The binder covers a largely helical surface of a cyclic nucleotide-binding domain-containing protein from Hymenobacteraceae, where leucines and other nonpolar side chains lie beside charged ones. All structures and binding effects described here come from computation rather than measurement.

The target's sequence: MNPKYEFLKTVKPFNLLPDEVLQGIAELLEEVHYPKEQILYLQNESKLRGVDLIVQGEYEVFFYDSEQNKRLAATYGGGYCYGGTSILLNRRRSFRTVICRKGTLVYTLHRKEFLALCRTYEAFLHYFTAEYGRRMLNEEYATL

The starting binder, a 112-residue nanobody: EVQLVESGGGLVQAGGSLRLSCVASGITIENNIMAWYRQPPGNERDWVATIMEDMTAYADSVKGRFTVSRDNAKNTLYLQMNSLEPEDTATYYCWDMTNNIWGQGTLVTVSS

Predicted starting complex, target first:
């Protein structure tokens, strides 16, 4: 029983892919453990190397607006796939600062492999482009 | 100056066809993720179609009736709309998702 494979079956949009594809993806996941609370990505500085699938723990996502006020954008827990839109749109720098809580565990899928999935599976591509569309139309990016 | 300009909208009877164009200037759209959205009167803007390289995707409500395509030599995105229904009445917007640039929209009115 492969715990990475079993986890992928619970994560959108990976759960839309055939089982044999998920087994292959599971072999490509890098396991990363953050024993302490720490900054993972800095607004306007960090480049994401892949998508982070949160296994346990939490990402706190915020940004500083044009007046340098801290604005909470989101908090994500287990089962969330972070960073897919940024990679799909080939963003050079993160729009957000991300801090993880103590004891956070993630599986990271490298950007090349993530993009290959977007190019192969219509439902996978649609998931991330629709998510981006919802955020942009709901004015959550008004300060960008 | 970077802009997207839609054209080809108008009044058409149900069952008819229209082709919308979105001409890009100041950017090249060939390798970009491009989409069509529409805003029916009094409603929110809804997704219609997306194109990335050779991959296309369509909303269920338009699948089989609408076709998104592009002509890279003319730097133009198209939406071919066939078998139009009154529910297709909306302002149609071209979106360069890669650069986050929207067009101004073109109105399509489908009469019964």
């Amino acid at each position: 029983m492969n715990p990475k494979y079993e986890f992928l079956k619970t994560v959108k949009p990976f759960n839309l892919l055939p089982d044999e594809v998920l087994q292959g993806i599971a072999e490509l996941l890098e396991e990363v453990h953050y024993p302490k609370e720490q900054i993972l990505y800095l607004q306007n500085e960090s480049k994401l190397r892949g998508v982070d699938l949160i296994v346990q723990g939490e990402y706190e996502v915020f940004f500083y607006d044009s007046e340098q006020n801290k604005r909470l954008a989101a908090t994500y827990g287990g089962g969330y796939c972070y960073g897919g839109t940024s990679i799909l749109l080939n963003r050079r720098r993160s729009f957000r600062t991300v801090i993880c809580r103590k004891g956070t565990l993630v599986y990271t899928l490298h950007r090349k492999e993530f993009l290959a999935l977007c190019r192969t599976y219509e439902a996978f591509l649609h998931y991330f482009t629709a998510e981006y569309g919802r955020r942009m139309l709901n004015e959550e990016y008004a300060t960008l | 100056e970077v802009q997207l300009v839609e054209s080809g909208g108008g009044l058409v009877q149900a069952g008819g066809s229209l082709r919308l164009s979105c001409v890009a200037s100041g950017i090249t759209i060939e390798n970009n993720i491009m989409a069509w959205y529409r805003q029916p009167p009094g409603n929110e803007r809804d997704w219609v179609a997306t194109i990335m390289e050779d991959m296309t995707a369509y909303a269920d409500s338009v699948k089989g009736r609408f076709t998104v395509s592009r002509d890279n030599a003319k730097n133009t995105l198209y939406l071919q709309m066939n078998s139009l229904e009154p529910e297709d009445t909306a302002t149609y917007y071209c979106w360069d998702m890669t650069n986050n640039i929207w067009g101004q929209g073109t109105l399509v009115t489908v009469s019964s």

Numbering runs sequentially along each chain, not by an antibody scheme. At the start, the binder's CDR1 and CDR2 loops meet target Leu88, and CDR2 also covers Arg119, Glu122 and Leu125. CDR3 lies against target Thr129, Tyr132, Gly133 and Met136, while the framework reaches His126 and Leu137.

The first trial, M52Y, replaces a CDR2 methionine that rests on target Leu88 and Leu125. The variant is predicted to bind less strongly than the starting design, which remains the current lead. No reliable bound structure emerges, so the cause is unclear, though the rigid ring may fit poorly among its present neighbours.

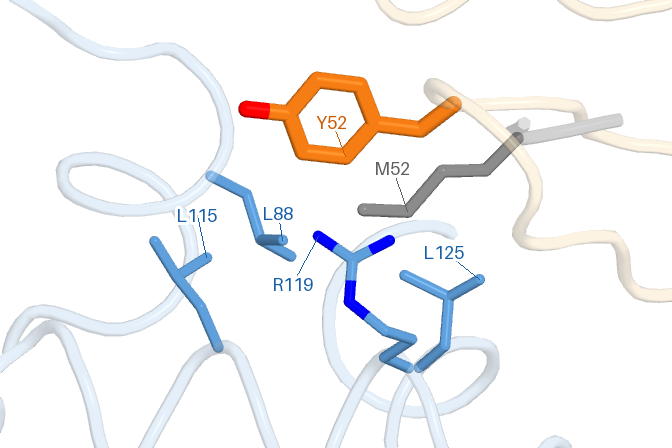
M52Y is shown with the old side chain in gray, the new one in orange, and target Leu88, Leu115, Arg119 and Leu125 in blue. Throughout, dashed lines are the polar contacts of just the one model drawn; some don't hold up in repeat predictions, and the text doesn't count them.

A57Q lengthens a CDR2 alanine that sits against target Glu122. Predicted affinity is about the same as the current lead's, and the mutation is not kept. The glutamine lies on target Leu125 and His126 instead, apparently an even trade.

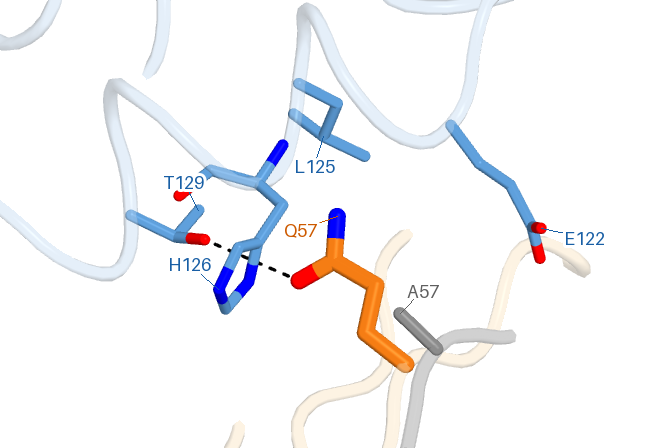
A57Q is shown with target Glu122, Leu125, His126 and Thr129.

E53D+M55P alters two CDR2 residues: Glu53, which forms a salt bridge with target Arg119, and Met55, which lies across Arg119, Glu122 and Leu125. For this binder the pair is computed to be roughly binding-neutral, and neither is carried forward. Asp53 preserves the salt bridge, Pro55 exchanges target Leu125 for Thr120, and binder Met52 gains Cys118 and Arg119. The gains and losses may cancel.

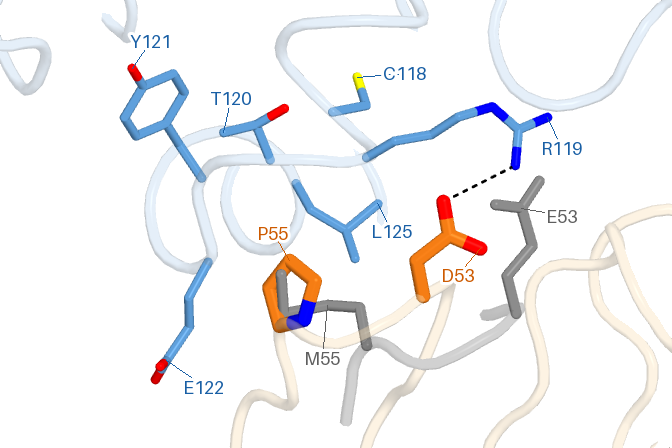
E53D+M55P is shown with target Cys118 through Glu122, and Leu125.

T56A trims a CDR2 threonine that only grazes target Glu122. Versus the current lead, it is predicted to bind better, and it takes over. Ala56 makes only glancing contact with target Glu122 and Leu125, but neighbouring binder Met55 now reaches Thr120. The benefit may therefore be indirect, arising from how the loop settles.

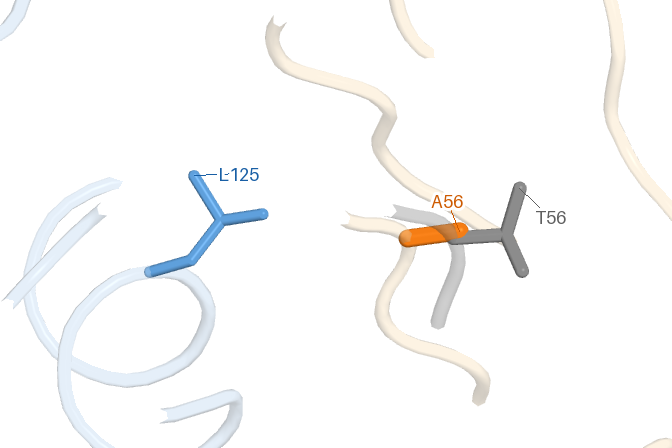
T56A is shown with target Leu125.

N100R puts a long, positive side chain in place of a CDR3 asparagine that lightly brushes target Tyr132 and Met136. In the prediction it appears highly detrimental to binding, and it is dropped. The variant cannot be placed on the target with confidence. Its bulk, or repulsion from target Arg91, could be responsible, but no contacts establish either.

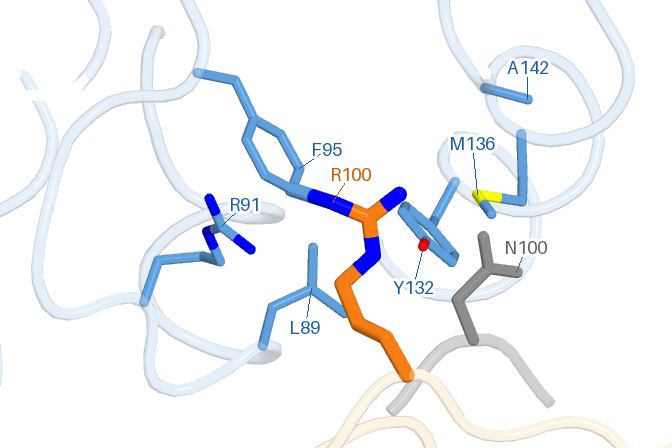
N100R is shown with target residues including Arg91, Tyr132 and Met136.

A57G removes the methyl group that, in the current lead, rests on target Glu122 and His126. Binding-wise, the variant is predicted to be severely impaired, so alanine stays. Glycine scarcely reaches Glu122, and binder Thr50 loses target Leu125. The methyl probably fills a small space, and glycine may also loosen the loop.

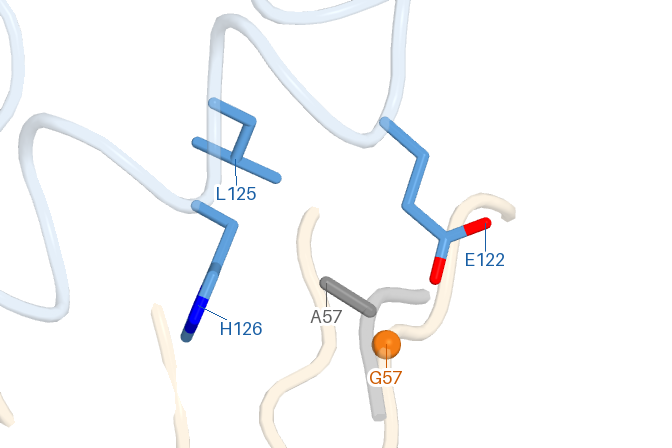
A57G is shown with target Glu122, Leu125 and His126.

W95S replaces the CDR3 tryptophan that covers target Tyr132, Gly133 and Met136. The variant is expected to bind far less strongly than the current lead and is set aside. Its bound arrangement is uncertain. Since glycine has no side chain, the target helix plausibly offers a shallow hollow at Gly133 that a broad ring can fill and serine cannot.

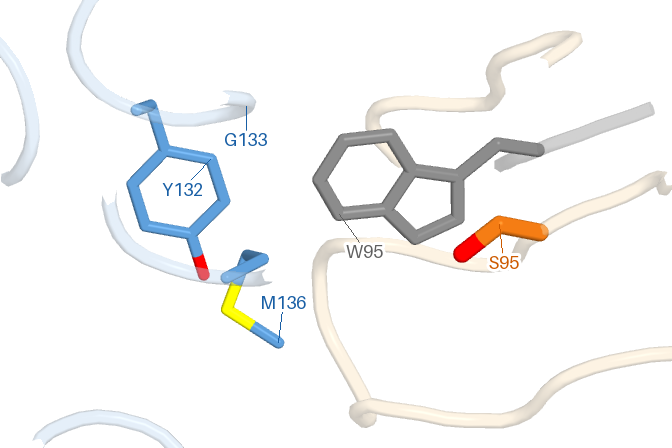
W95S is shown with target Tyr132, Gly133 and Met136.

M52I substitutes a shorter, branched side chain for the methionine on target Leu88 and Leu125. Modelled affinity is higher, and the mutation joins T56A in the current lead. The binder shifts, with Ile52 on target Leu88 and Leu89. Binder Ile33 leaves Leu88 and gains Thr129 and Tyr132, binder Asp54 forms a salt bridge with Arg119, and framework Tyr37 and Arg45 lose target Leu137. The gain seems to reflect this reseating as a whole.

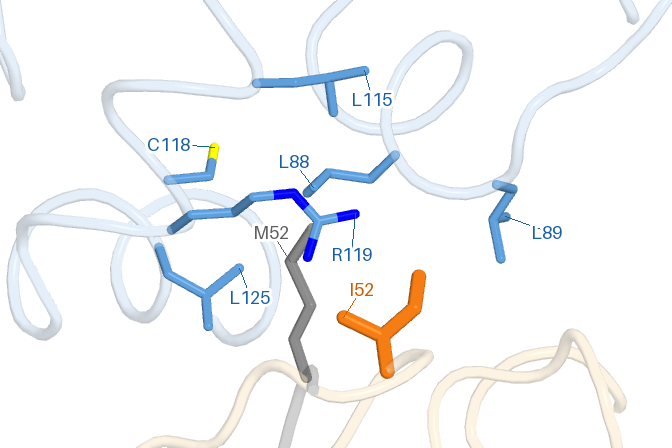
M52I is shown with target residues including Leu88, Leu89 and Leu125.

I33V takes one carbon from the CDR1 isoleucine now lodged against target Leu89, Thr129 and Tyr132. For this binder, the mutation is predicted to hinder binding greatly, and the current lead stands. There is no dependable structure to inspect, but the seating adopted with Ile52 may rely on the full reach of Ile33.

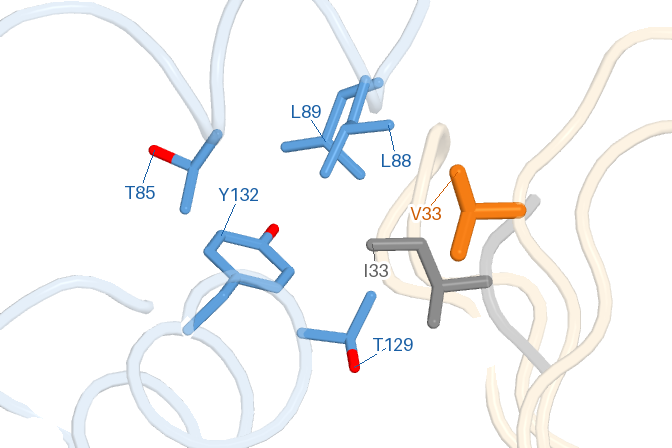
I33V is shown with target Thr85, Leu88, Leu89, Thr129 and Tyr132.

A57V adds branching to the alanine beside target Glu122 and His126. Versus the current lead, it is computed to bind worse and is not retained. Valine keeps those partners and adds Leu125, yet binder Ile33 loses target Thr129. Extra bulk here may nudge the binder enough to spoil packing elsewhere.

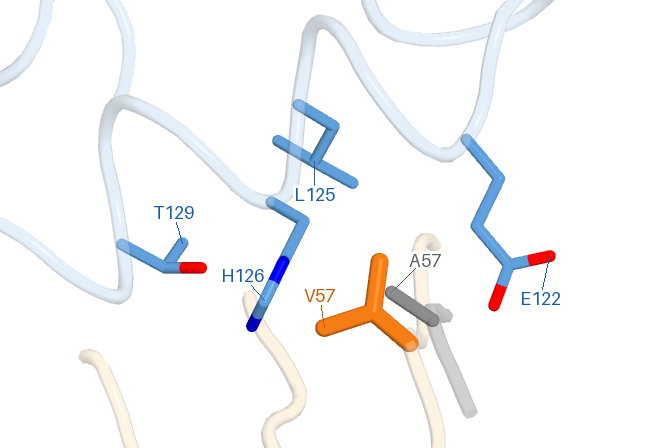
A57V is shown with target Glu122, Leu125, His126 and Thr129.

M55A cuts back the CDR2 methionine that now spans target Cys118, Arg119 and Leu125. It appears strongly detrimental to predicted binding, so methionine stays. Alanine holds only Arg119, and the binder shifts: its Ile52 moves from target Leu88 to Leu125, its Ile33 trades Tyr132 for Leu88, and its Asp54 loses the salt bridge. Nonpolar packing at position 55 probably helps hold the loop in place.

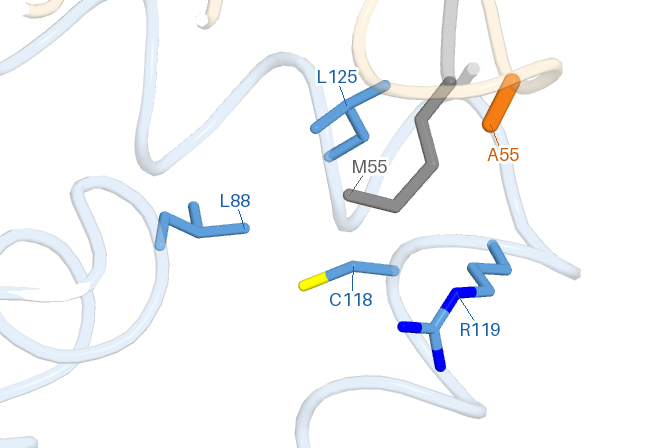
M55A is shown with target Leu88, Cys118, Arg119 and Leu125.

T50I makes a CDR2 threonine that touches target Thr129 larger and nonpolar. Modelled binding is badly impaired, and the current lead is unchanged. Isoleucine still meets Thr129, but binder Ile33 loses target Tyr132. In CDR3, hydrogen bonds from the Thr98 backbone to Tyr132 and from Asn100 to the backbone of target Met136 disappear, although the Met97 backbone gains one to Tyr132. The larger residue may disturb the fit along this helix.

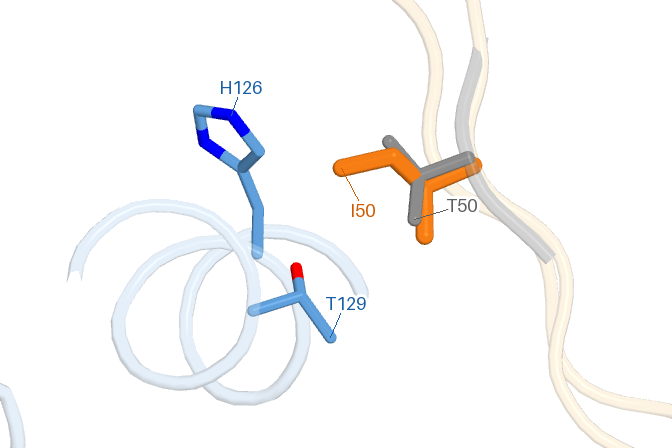
T50I is shown with target His126 and Thr129.

M55A+A57V shrinks the residue on target Cys118, Arg119 and Leu125 while enlarging the one on Glu122 and His126. The variant is predicted to bind much less strongly than the current lead and is discarded. Ala55 retains only Arg119, Val57 meets Glu122 and Leu125, and binder Ile33 slips from target Thr129 and Tyr132 onto Leu88. Bulk added at position 57 apparently cannot replace bulk removed at 55.

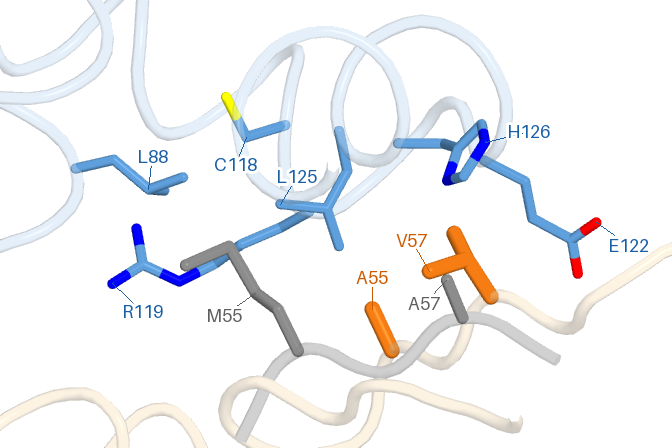
M55A+A57V is shown with target residues including Arg119, Glu122, Leu125 and His126.

I33V+I52Y shortens the CDR1 residue on target Leu89, Thr129 and Tyr132 and gives a ring to the CDR2 residue on Leu88 and Leu89. Predicted affinity is higher than the current lead's, and both mutations are kept. The binder shifts again, placing Val33 on target Leu88 and Leu89 and Tyr52 across Leu88, Cys118, Arg119 and Leu125. Binder Tyr37 and Arg45 regain Leu137 and binder Thr50 regains Leu125, while the Asp54 salt bridge is among the losses.

Val33 and Tyr52 each fare poorly when introduced separately, which suggests that the smaller residue allows a seating that suits the larger. The earlier tyrosine variant also lacks T56A, however, so that comparison is imperfect.

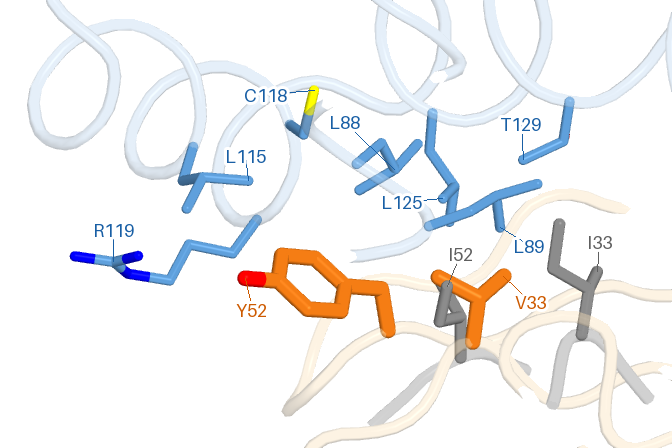
I33V+I52Y is shown with target residues including Leu88, Leu89, Cys118, Arg119 and Leu125.

Y52R exchanges the ring lying on target Leu88, Cys118, Arg119 and Leu125 for a flexible, positive side chain. It is predicted to hinder binding severely, and tyrosine stays. Arginine touches Leu88 and hydrogen-bonds to its backbone, but gives up the other packing and brings its charge close to target Arg119. Lost nonpolar contact and repulsion likely outweigh the return of binder Asp54's salt bridge.

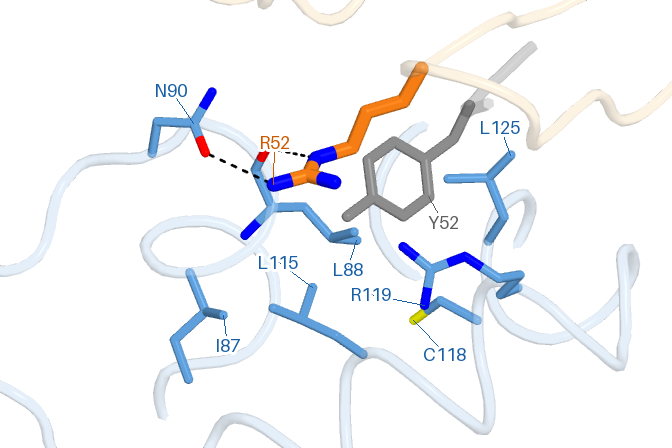
Y52R is shown with target residues including Leu88, Cys118, Arg119 and Leu125.

The best design overall carries I33V+M52Y+T56A relative to the start. It is predicted to bind far better than the starting nanobody, and its interface is modelled with confidence.

Its sequence: EVQLVESGGGLVQAGGSLRLSCVASGITIENNVMAWYRQPPGNERDWVATIYEDMAAYADSVKGRFTVSRDNAKNTLYLQMNSLEPEDTATYYCWDMTNNIWGQGTLVTVSS

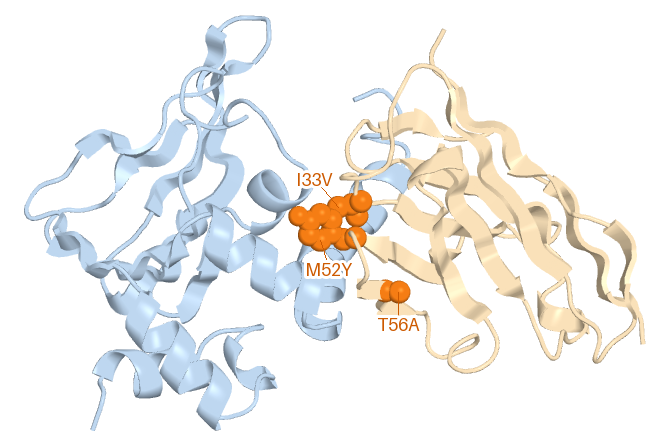
The final complex is shown with the target in pale blue, the binder in pale orange, and the side chains of I33V+M52Y+T56A as orange spheres.

The predictions favor a binder that covers target Leu88, Leu89 and Leu125 with hydrophobic side chains matched in size. Binder positions 33 and 52 are best chosen together: isoleucine at both does well, and Val33 with Tyr52 does better. Around target Arg119 and Glu122, the favored design offers an acidic residue at 53, methionine at 55 and alanines at 56 and 57, with framework Lys63 forming a salt bridge to Glu122. Asp53 with Pro55, or Gln57 alone, is tolerated in the starting design without gain.

Further along the target, the predictions favor keeping binder Thr50 against Thr129, Trp95 over Tyr132, Gly133 and Met136, and asparagine at 100. Binder Met97 and framework Tyr37, Arg45, Trp47 and Trp102 extend the packing, though no trial varies them. The changes to avoid are arginine at 52 or 100, alanine at 55, glycine or valine at 57, isoleucine at 50 and serine at 95, along with Val33 or Tyr52 introduced without the other.